Varying a minibinder against the ferredoxin component of dicamba O-demethylase

The starting design is a helical minibinder of 92 residues that lays its first and third helices against the ferredoxin component of dicamba O-demethylase from Stenotrophomonas maltophilia.

Target sequence: MPQITVVNQSGEESSVEASEGRTLMEVIRDSGFDELLALCGGCCSCATCHVHIDPAFMDKLPEMSEDENDLLDSSDHRNEYSRLSCQIPVTGALEGIKVTIAQED

Starting binder: SAGERRQREKEVMRQLIKEIMLQLMARAEPIKREAARQGLDDDELIEVLARVLKRIIDRVVARVARREEEAVEAVVGKVIRLLYRAVERIVR

The two are predicted to dock like this:
């Protein structure tokens, strides 16, 4: 199980064990980070699971779909490292990744 | 200006997606439960949710367009595409 670091909207870091086969959104929500709203439940139809990904891990992520890109484009907090956490499956390649919960729009 | 227009379009797109998805998700669980009782397959459930989504879209878009007609026109096609694809993801 990869160990990930979740940074909340206040900048506080927490270490979390992530079960493979789940999405980053599910891990973060199940660990008690209620700030990650995920209003659509992870069906890639809203931008409320928006996170910023550790730059060192961007090449280890699935390719961003057109739908994910369009949703992120509606956010004022989008940057180069933005992803929807519901679209990122947990794999061993993510060991040590830092994931920051984006501010709300 | 073009920059102000684009910012308004982003804001309207967020508003449409948020309002429509909140209403769809509120109705999705009871509908999925009833579909399971009736033995509907995935395609049948997708059609049911798509009809519900269409009603919500029509209502919300009409209301928002009263004040934001140009911005709605600029983004509504993208919003519709995203949300109908979301129905498939909700089911599958």
């Amino acid at each position: 199980m990869p160990q990930i670091t979740v940074v909340n909207q206040s900048g506080e870091e927490s270490s979390v064990e992530a079960s493979e086969g789940r999405t980053l959104m599910e891990v973060i929500r199940d660990s008690g980070f209620d700030e990650l709203l995920a209003l659509c439940g992870g069906c890639c139809s809203c931008a409320t699971c928006h996170v910023h990904i550790d730059p060192a891990f961007m090449d280890k992520l699935p390719e961003m779909s057109e739908d994910e890109n369009d949703l992120l484009d509606s956010s004022d907090h989008r940057n180069e490292y933005s992803r929807l956490s519901c679209q990122i499956p947990v794999t061993g390649a993510l060991e040590g990744i830092k994931v920051t919960i984006a501010q709300e729009d | 200006s073009a920059g102000e227009r684009r910012q308004r379009e982003k804001e309207v797109m967020r508003q449409l997606i948020k309002e429509i998805m909140l209403q769809l998700m509120a109705r999705a669980e009871p509908i999925k439960r009833e579909a399971a009782r009736q033995g509907l397959d995935d395609d049948e459930l997708i059609e049911v949710l798509a009809r519900v989504l269409k009603r919500i879209i029509d209502r919300v878009v009409a209301r928002v367009a009263r004040r934001e007609e140009e911005a709605v026109e600029a983004v509504v096609g993208k919003v519709i595409r995203l949300l109908y694809r979301a129905v498939e993801r909700i089911v599958r």

The binder's arginines at positions 14, 81, 85 and 89 form salt bridges with an acidic patch made of target Asp67, Asp70 and Asp76. Nearby, hydrophobic side chains from both helices rest against a cysteine-rich target loop running from Leu39 to Cys46.

All structures and binding effects here are computed predictions, not experimental measurements. Each trial mutates the best binder so far, called the baseline, and is compared with it.

Does the Lys10→Gln variant bind better or worse than the starting design? Worse: predicted binding drops. Lys10, on the binder's first helix, only brushes target Asp73 and Ser74, yet with glutamine there the binder cannot be placed reliably. A positive charge near this acidic stretch may matter more than such light contact suggests. Lysine stays.

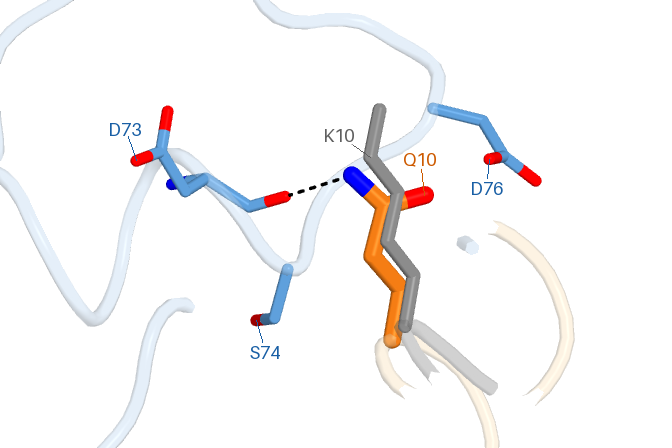
Lys10→Gln is shown with the old side chain in gray, the new one in orange, and target Asp73, Ser74 and Asp76 in blue. Each close-up shows one of several predicted models, with close polar atoms joined by dashes; a bond that most other predictions lack is treated as absent in the text.

What does Ala86→Tyr do to complex formation? It is predicted to leave it about the same. Alanine, on the binder's third helix, touches target Ser45, and the larger tyrosine also reaches Cys40 and Cys43. Other contacts appear, but binder Arg89 loses its packing against target Cys44, and binder Ile90 leaves Cys43. The gains and losses may cancel, and the baseline is unchanged.

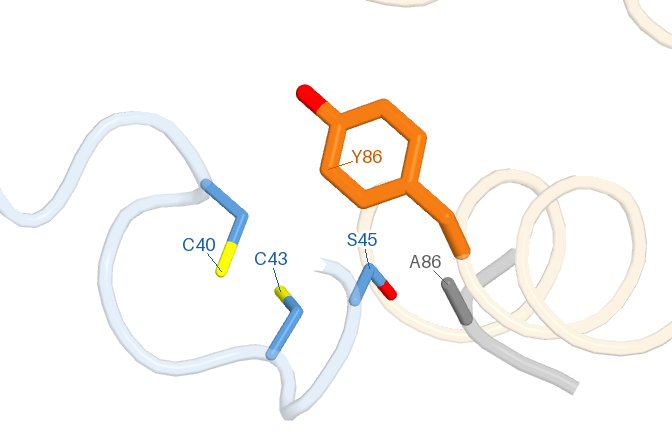
Ala86→Tyr is shown beside target Cys40, Cys43 and Ser45.

Is Arg85→His bad news for binding? No, good news: predicted binding rises. This third-helix position stays against target Asp67, exchanging a salt bridge for a hydrogen bond, while binder Lys10 gains a salt bridge to target Asp76. Either side chain can partner an aspartate, so the benefit may come from how the wider interface settles. His85 joins the baseline.

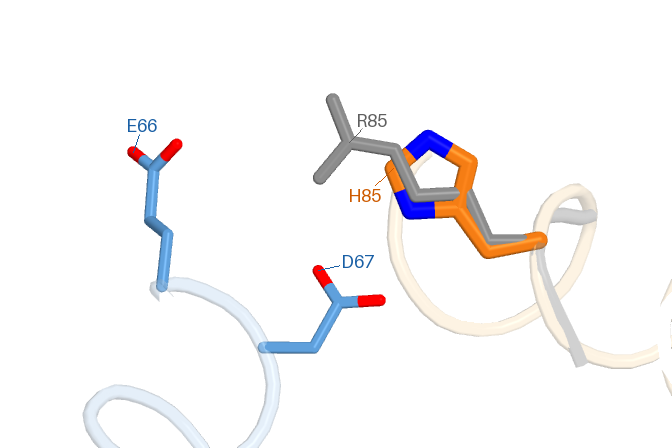
Arg85→His is shown beside target Glu66 and Asp67.

Does Gln7→Lys affect binding? In the prediction, it doesn't appear to. Glutamine, on the first helix, hydrogen-bonds to target Asp76, whereas lysine finds no lasting partner. The salt bridges from binder Arg6 to target Asp73 and from binder Lys10 to target Asp76 also disappear. The contacts do not explain why these losses cost so little. Gln7 is retained.

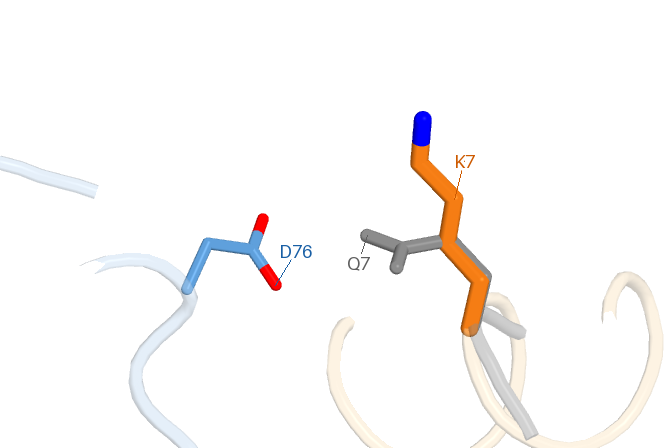
Gln7→Lys is shown with target Asp76.

Were the binder to carry Arg6→Tyr, Ile17→Thr and Met21→Asp together, how would it fare? It is predicted to fare far worse than the baseline. Along the first helix, Arg6 pairs with target Asp73, Ile17 grazes target Ser45, Cys46 and Leu71, and Met21 rests on target Ser45. The variant has no dependable docked position. Removing a positive charge and adding a negative one plausibly works against an acidic surface, but no single mutation can be blamed. The set is dropped.

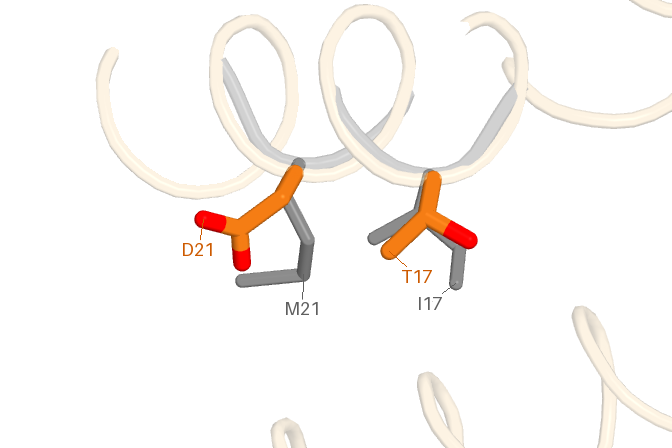
Met21→Asp and Ile17→Thr are shown with the old binder laid onto the new pose and no target residue close enough to draw.

Is Met13→Arg an upgrade? No, it is a large predicted downgrade. Methionine, on the first helix, lies against target Ser74, and with arginine the binder's placement becomes uncertain. Although acidic residues are close, this position may be too enclosed for a charged group that needs water or a well-placed partner. Methionine stays.

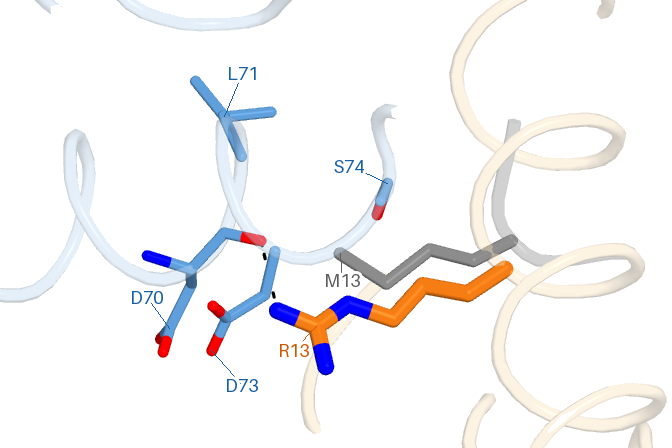
Met13→Arg is shown among target Asp70, Leu71, Asp73 and Ser74.

Would a Lys10→Leu variant bind better or worse than the baseline? Far worse: computed binding falls sharply. In this baseline the lysine leans on target Ser74 and forms a salt bridge with Asp76. Leucine cannot supply that charge, and no trustworthy arrangement of the complex emerges. Both a polar and a hydrophobic neutral replacement lose ground, which suggests that the charge matters. Lys10 is kept.

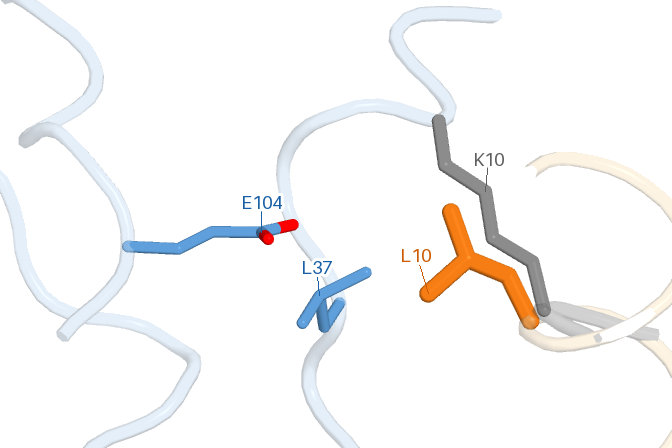
Lys10→Leu is shown near target Leu37 and Glu104, with the old binder laid onto the new pose.

How does Leu82→Ile change complex formation? Complex formation is predicted to be strongly favored. Leucine, on the third helix, sits against target Asp67 and Leu71, and isoleucine keeps both while also reaching Ser45. The side chains are the same size, but isoleucine branches nearer the backbone, a shape that may fit better where the target's helix meets its loop. Ile82 is carried forward.

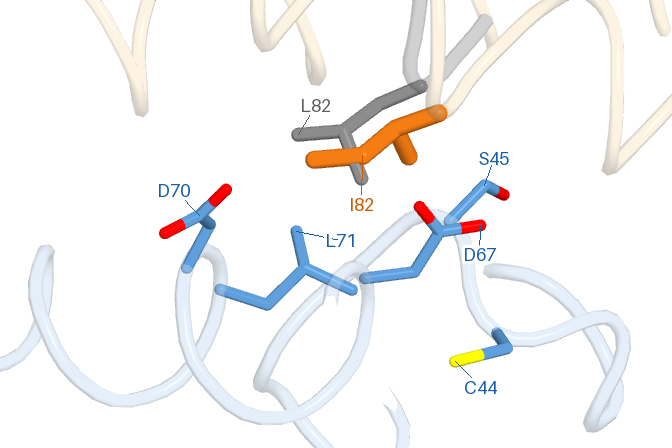
Leu82→Ile is shown among target Cys44, Ser45, Asp67, Asp70 and Leu71.

Does Leu83→His spell trouble for binding? No, modelled binding improves. Both side chains at this third-helix position only skim target Ser45, so the local contact does not explain the gain. Elsewhere, binder Arg14 gains a salt bridge to target Asp105, binder Ile17 settles against target Leu71, and binder Met21 trades target Ser45 for Leu39. A small shift in how the binder sits may be responsible. His83 enters the baseline.

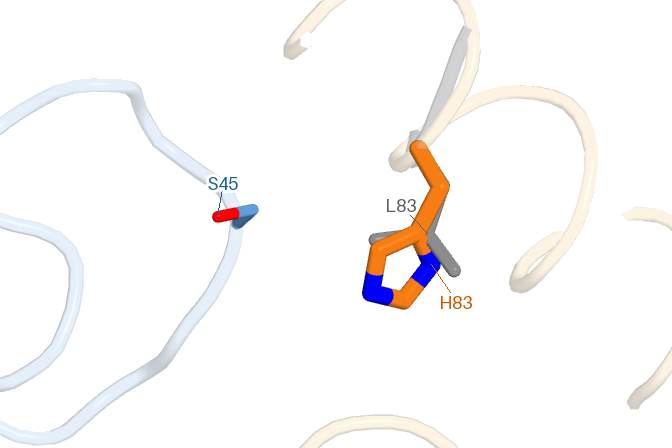
Leu83→His is shown beside target Ser45.

Does Arg81→His make a difference to binding? It seems to: predicted binding weakens greatly. From the third helix, arginine lies along target Glu66 and forms salt bridges with Glu66, Asp67 and Asp70. Histidine is shorter and mostly uncharged, so it probably cannot span this acidic cluster, and the variant has no well-defined position on the target. Arg81 remains.

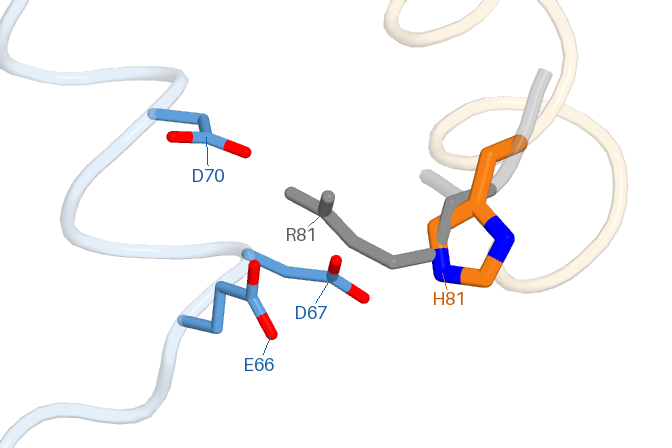
Arg81→His is shown with target Glu66, Asp67 and Asp70.

If the present baseline carried Gln7→Lys, how would it fare? It is expected to bind worse. As before, the hydrogen bond to target Asp76 is lost and lysine makes no stable contact in its place. The same mutation is neutral in the earlier background, so its cost appears to depend on the rest of the interface. Glutamine stays.

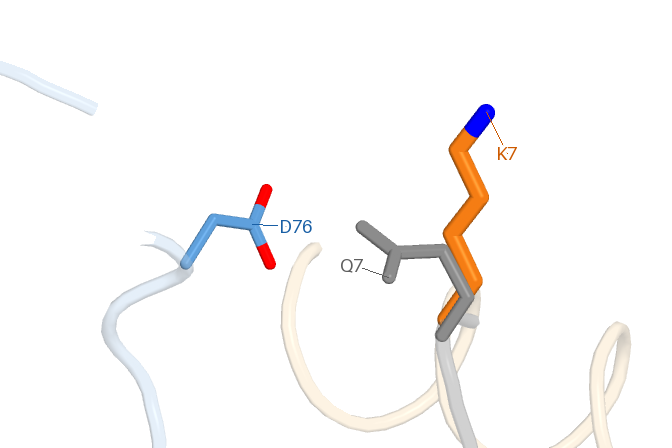
Gln7→Lys is shown in this baseline with target Asp76.

Is the reversal His85→Arg an upgrade? No, the prediction makes it more of a sidegrade. Arginine replaces the hydrogen bond to target Asp67 with salt bridges to Glu66 and Asp67. Binder Met21 gains contact with target Ser45 and Cys46, while binder Arg89 loses its packing against target Cys44. Histidine's earlier advantage is not evident with binder Ile82 and His83 present, but the baseline keeps it.

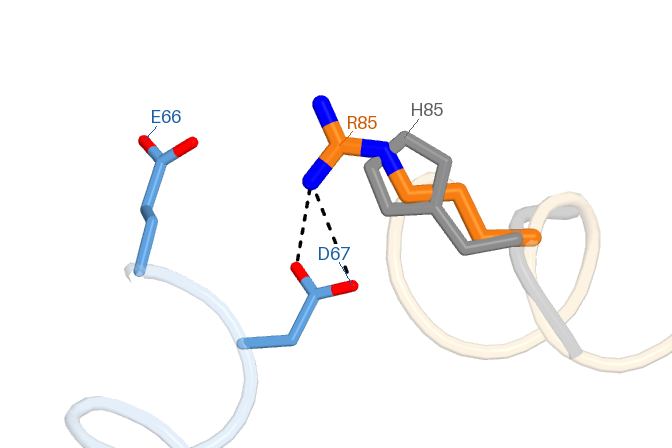
His85→Arg is shown beside target Glu66 and Asp67.

Does a variant with Ile17→Thr, Lys18→Ile and Met21→Thr bind better or worse? Better: predicted binding improves. On the first helix, Thr17 keeps isoleucine's contact with target Leu71, and Ile18 reaches target Leu39 where lysine has no steady partner. Thr21 gives up methionine's contact with target Leu39, stays against Cys40, and hydrogen-bonds to the side chain and backbone of Ser45. Binder His83 also settles against that serine and bonds to its backbone, while binder Leu22 meets target Leu39.

A small hydroxyl-bearing side chain may suit the loop's polar groups, though the credit cannot be divided among the mutations. Thr17 also appears in the earlier losing set, so its own effect is unknown. All three are carried forward.

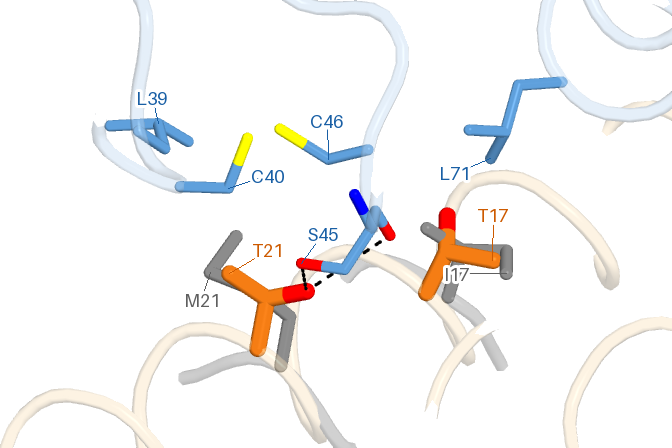
Met21→Thr and Ile17→Thr are shown with target Leu39, Cys40, Ser45, Cys46 and Leu71.

What is the effect of Glu69→Pro on complex formation? Complex formation is predicted to be slightly favored. Neither residue makes lasting contact with the target, although binder Arg89 gains a hydrogen bond to the backbone of target Cys44. Proline may steady the early part of the third helix, or losing a negative charge may help against an acidic partner. Pro69 joins the baseline.

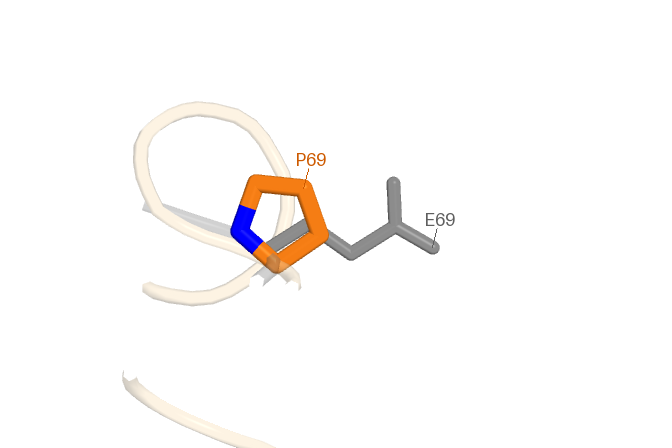
Glu69→Pro is shown with no target residue close enough to draw.

Is Arg55→Glu bad news for binding? No, the computed result is neutral. The position lies on the second helix, and neither side chain engages the target. The charge reversal is probably too far from the interface to matter, and it is not adopted.

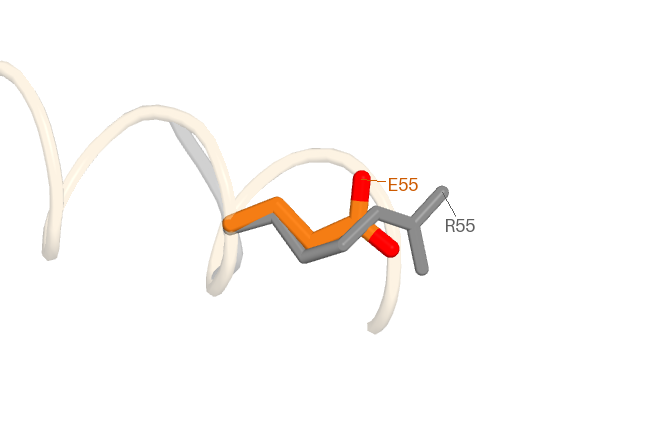
Arg55→Glu is shown with no target residue within drawing range.

Does Met13→Phe alter binding? It seems to: predicted binding weakens slightly. Methionine now touches target Asp70 and Ser74, and phenylalanine adds Leu71. Binder Ile18 gains contact with target Leu39, and binder Lys78 a salt bridge to target Asp70. However, binder Thr17 leaves target Leu71, and binder Arg6 and Arg14 lose their salt bridges to target Asp73 and Asp105, respectively. The rigid ring may displace neighbors that flexible methionine accommodates. Met13 is kept.

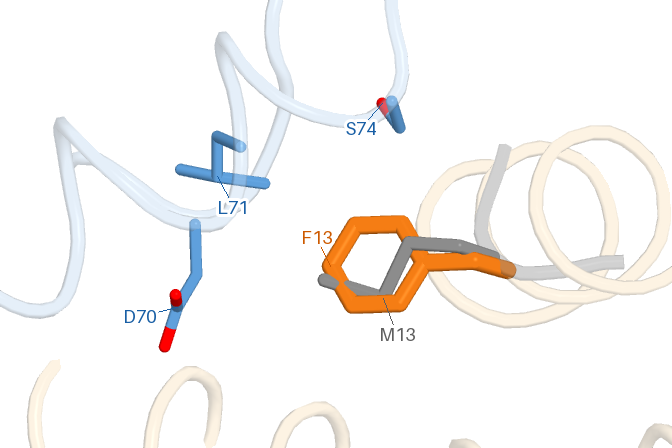
Met13→Phe is shown with target Asp70, Leu71 and Ser74.

Were the binder to carry Val52→Leu, how would it compare? It is predicted to be on par with the baseline. Neither side chain at this second-helix position holds a contact with the target. Binder Ile18 picks up target Thr48 while binder Arg6 loses its salt bridge to target Asp73, with no evident net effect. Valine stays.

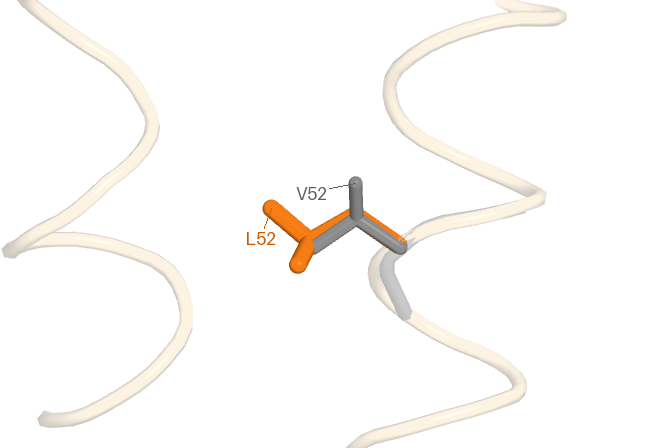
Val52→Leu is shown with no target residue near enough to include.

The best design of the series carries Ile17→Thr, Lys18→Ile, Met21→Thr, Glu69→Pro, Leu82→Ile, Leu83→His and Arg85→His. It is predicted to bind far better than the starting design, and its interface is modelled with confidence.

Final binder: SAGERRQREKEVMRQLTIEITLQLMARAEPIKREAARQGLDDDELIEVLARVLKRIIDRVVARVARREPEAVEAVVGKVIRIHYHAVERIVR

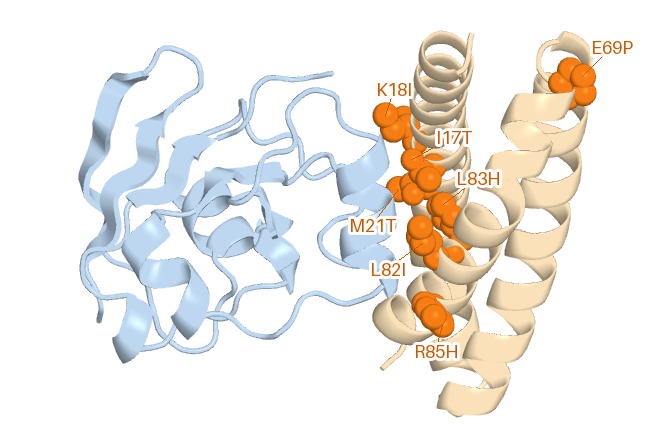
The whole final complex is shown with the target in pale blue, the binder in pale orange, and side chains that differ from the start as orange spheres.

Against this target, the predictions favor positive charges placed where they can pair with the acidic surface. The clearest cases are binder Lys10, facing target Asp76, and binder Arg81, spanning target Glu66, Asp67 and Asp70. Binder Arg6, Arg14 and Arg89 also form salt bridges, though none is tested alone. Extra charge is no automatic gain: binder position 7 does at least as well with glutamine as with lysine, and position 85 at least as well with histidine as with arginine.

Toward target Leu71 and the cysteine-rich loop, the predictions favor close fit and hydrogen bonding. In the binder, that means isoleucine at 82, flexible and uncharged methionine at 13, histidine at 83, and Thr17, Ile18 and Thr21 as a group, with Thr21 and His83 bonding to target Ser45. Away from the interface, proline at 69 helps slightly and the second-helix mutations change little. The predictions argue against removing the charge at binder positions 10 or 81, putting arginine or, more mildly, phenylalanine at 13, and the combination of Tyr6, Thr17 and Asp21.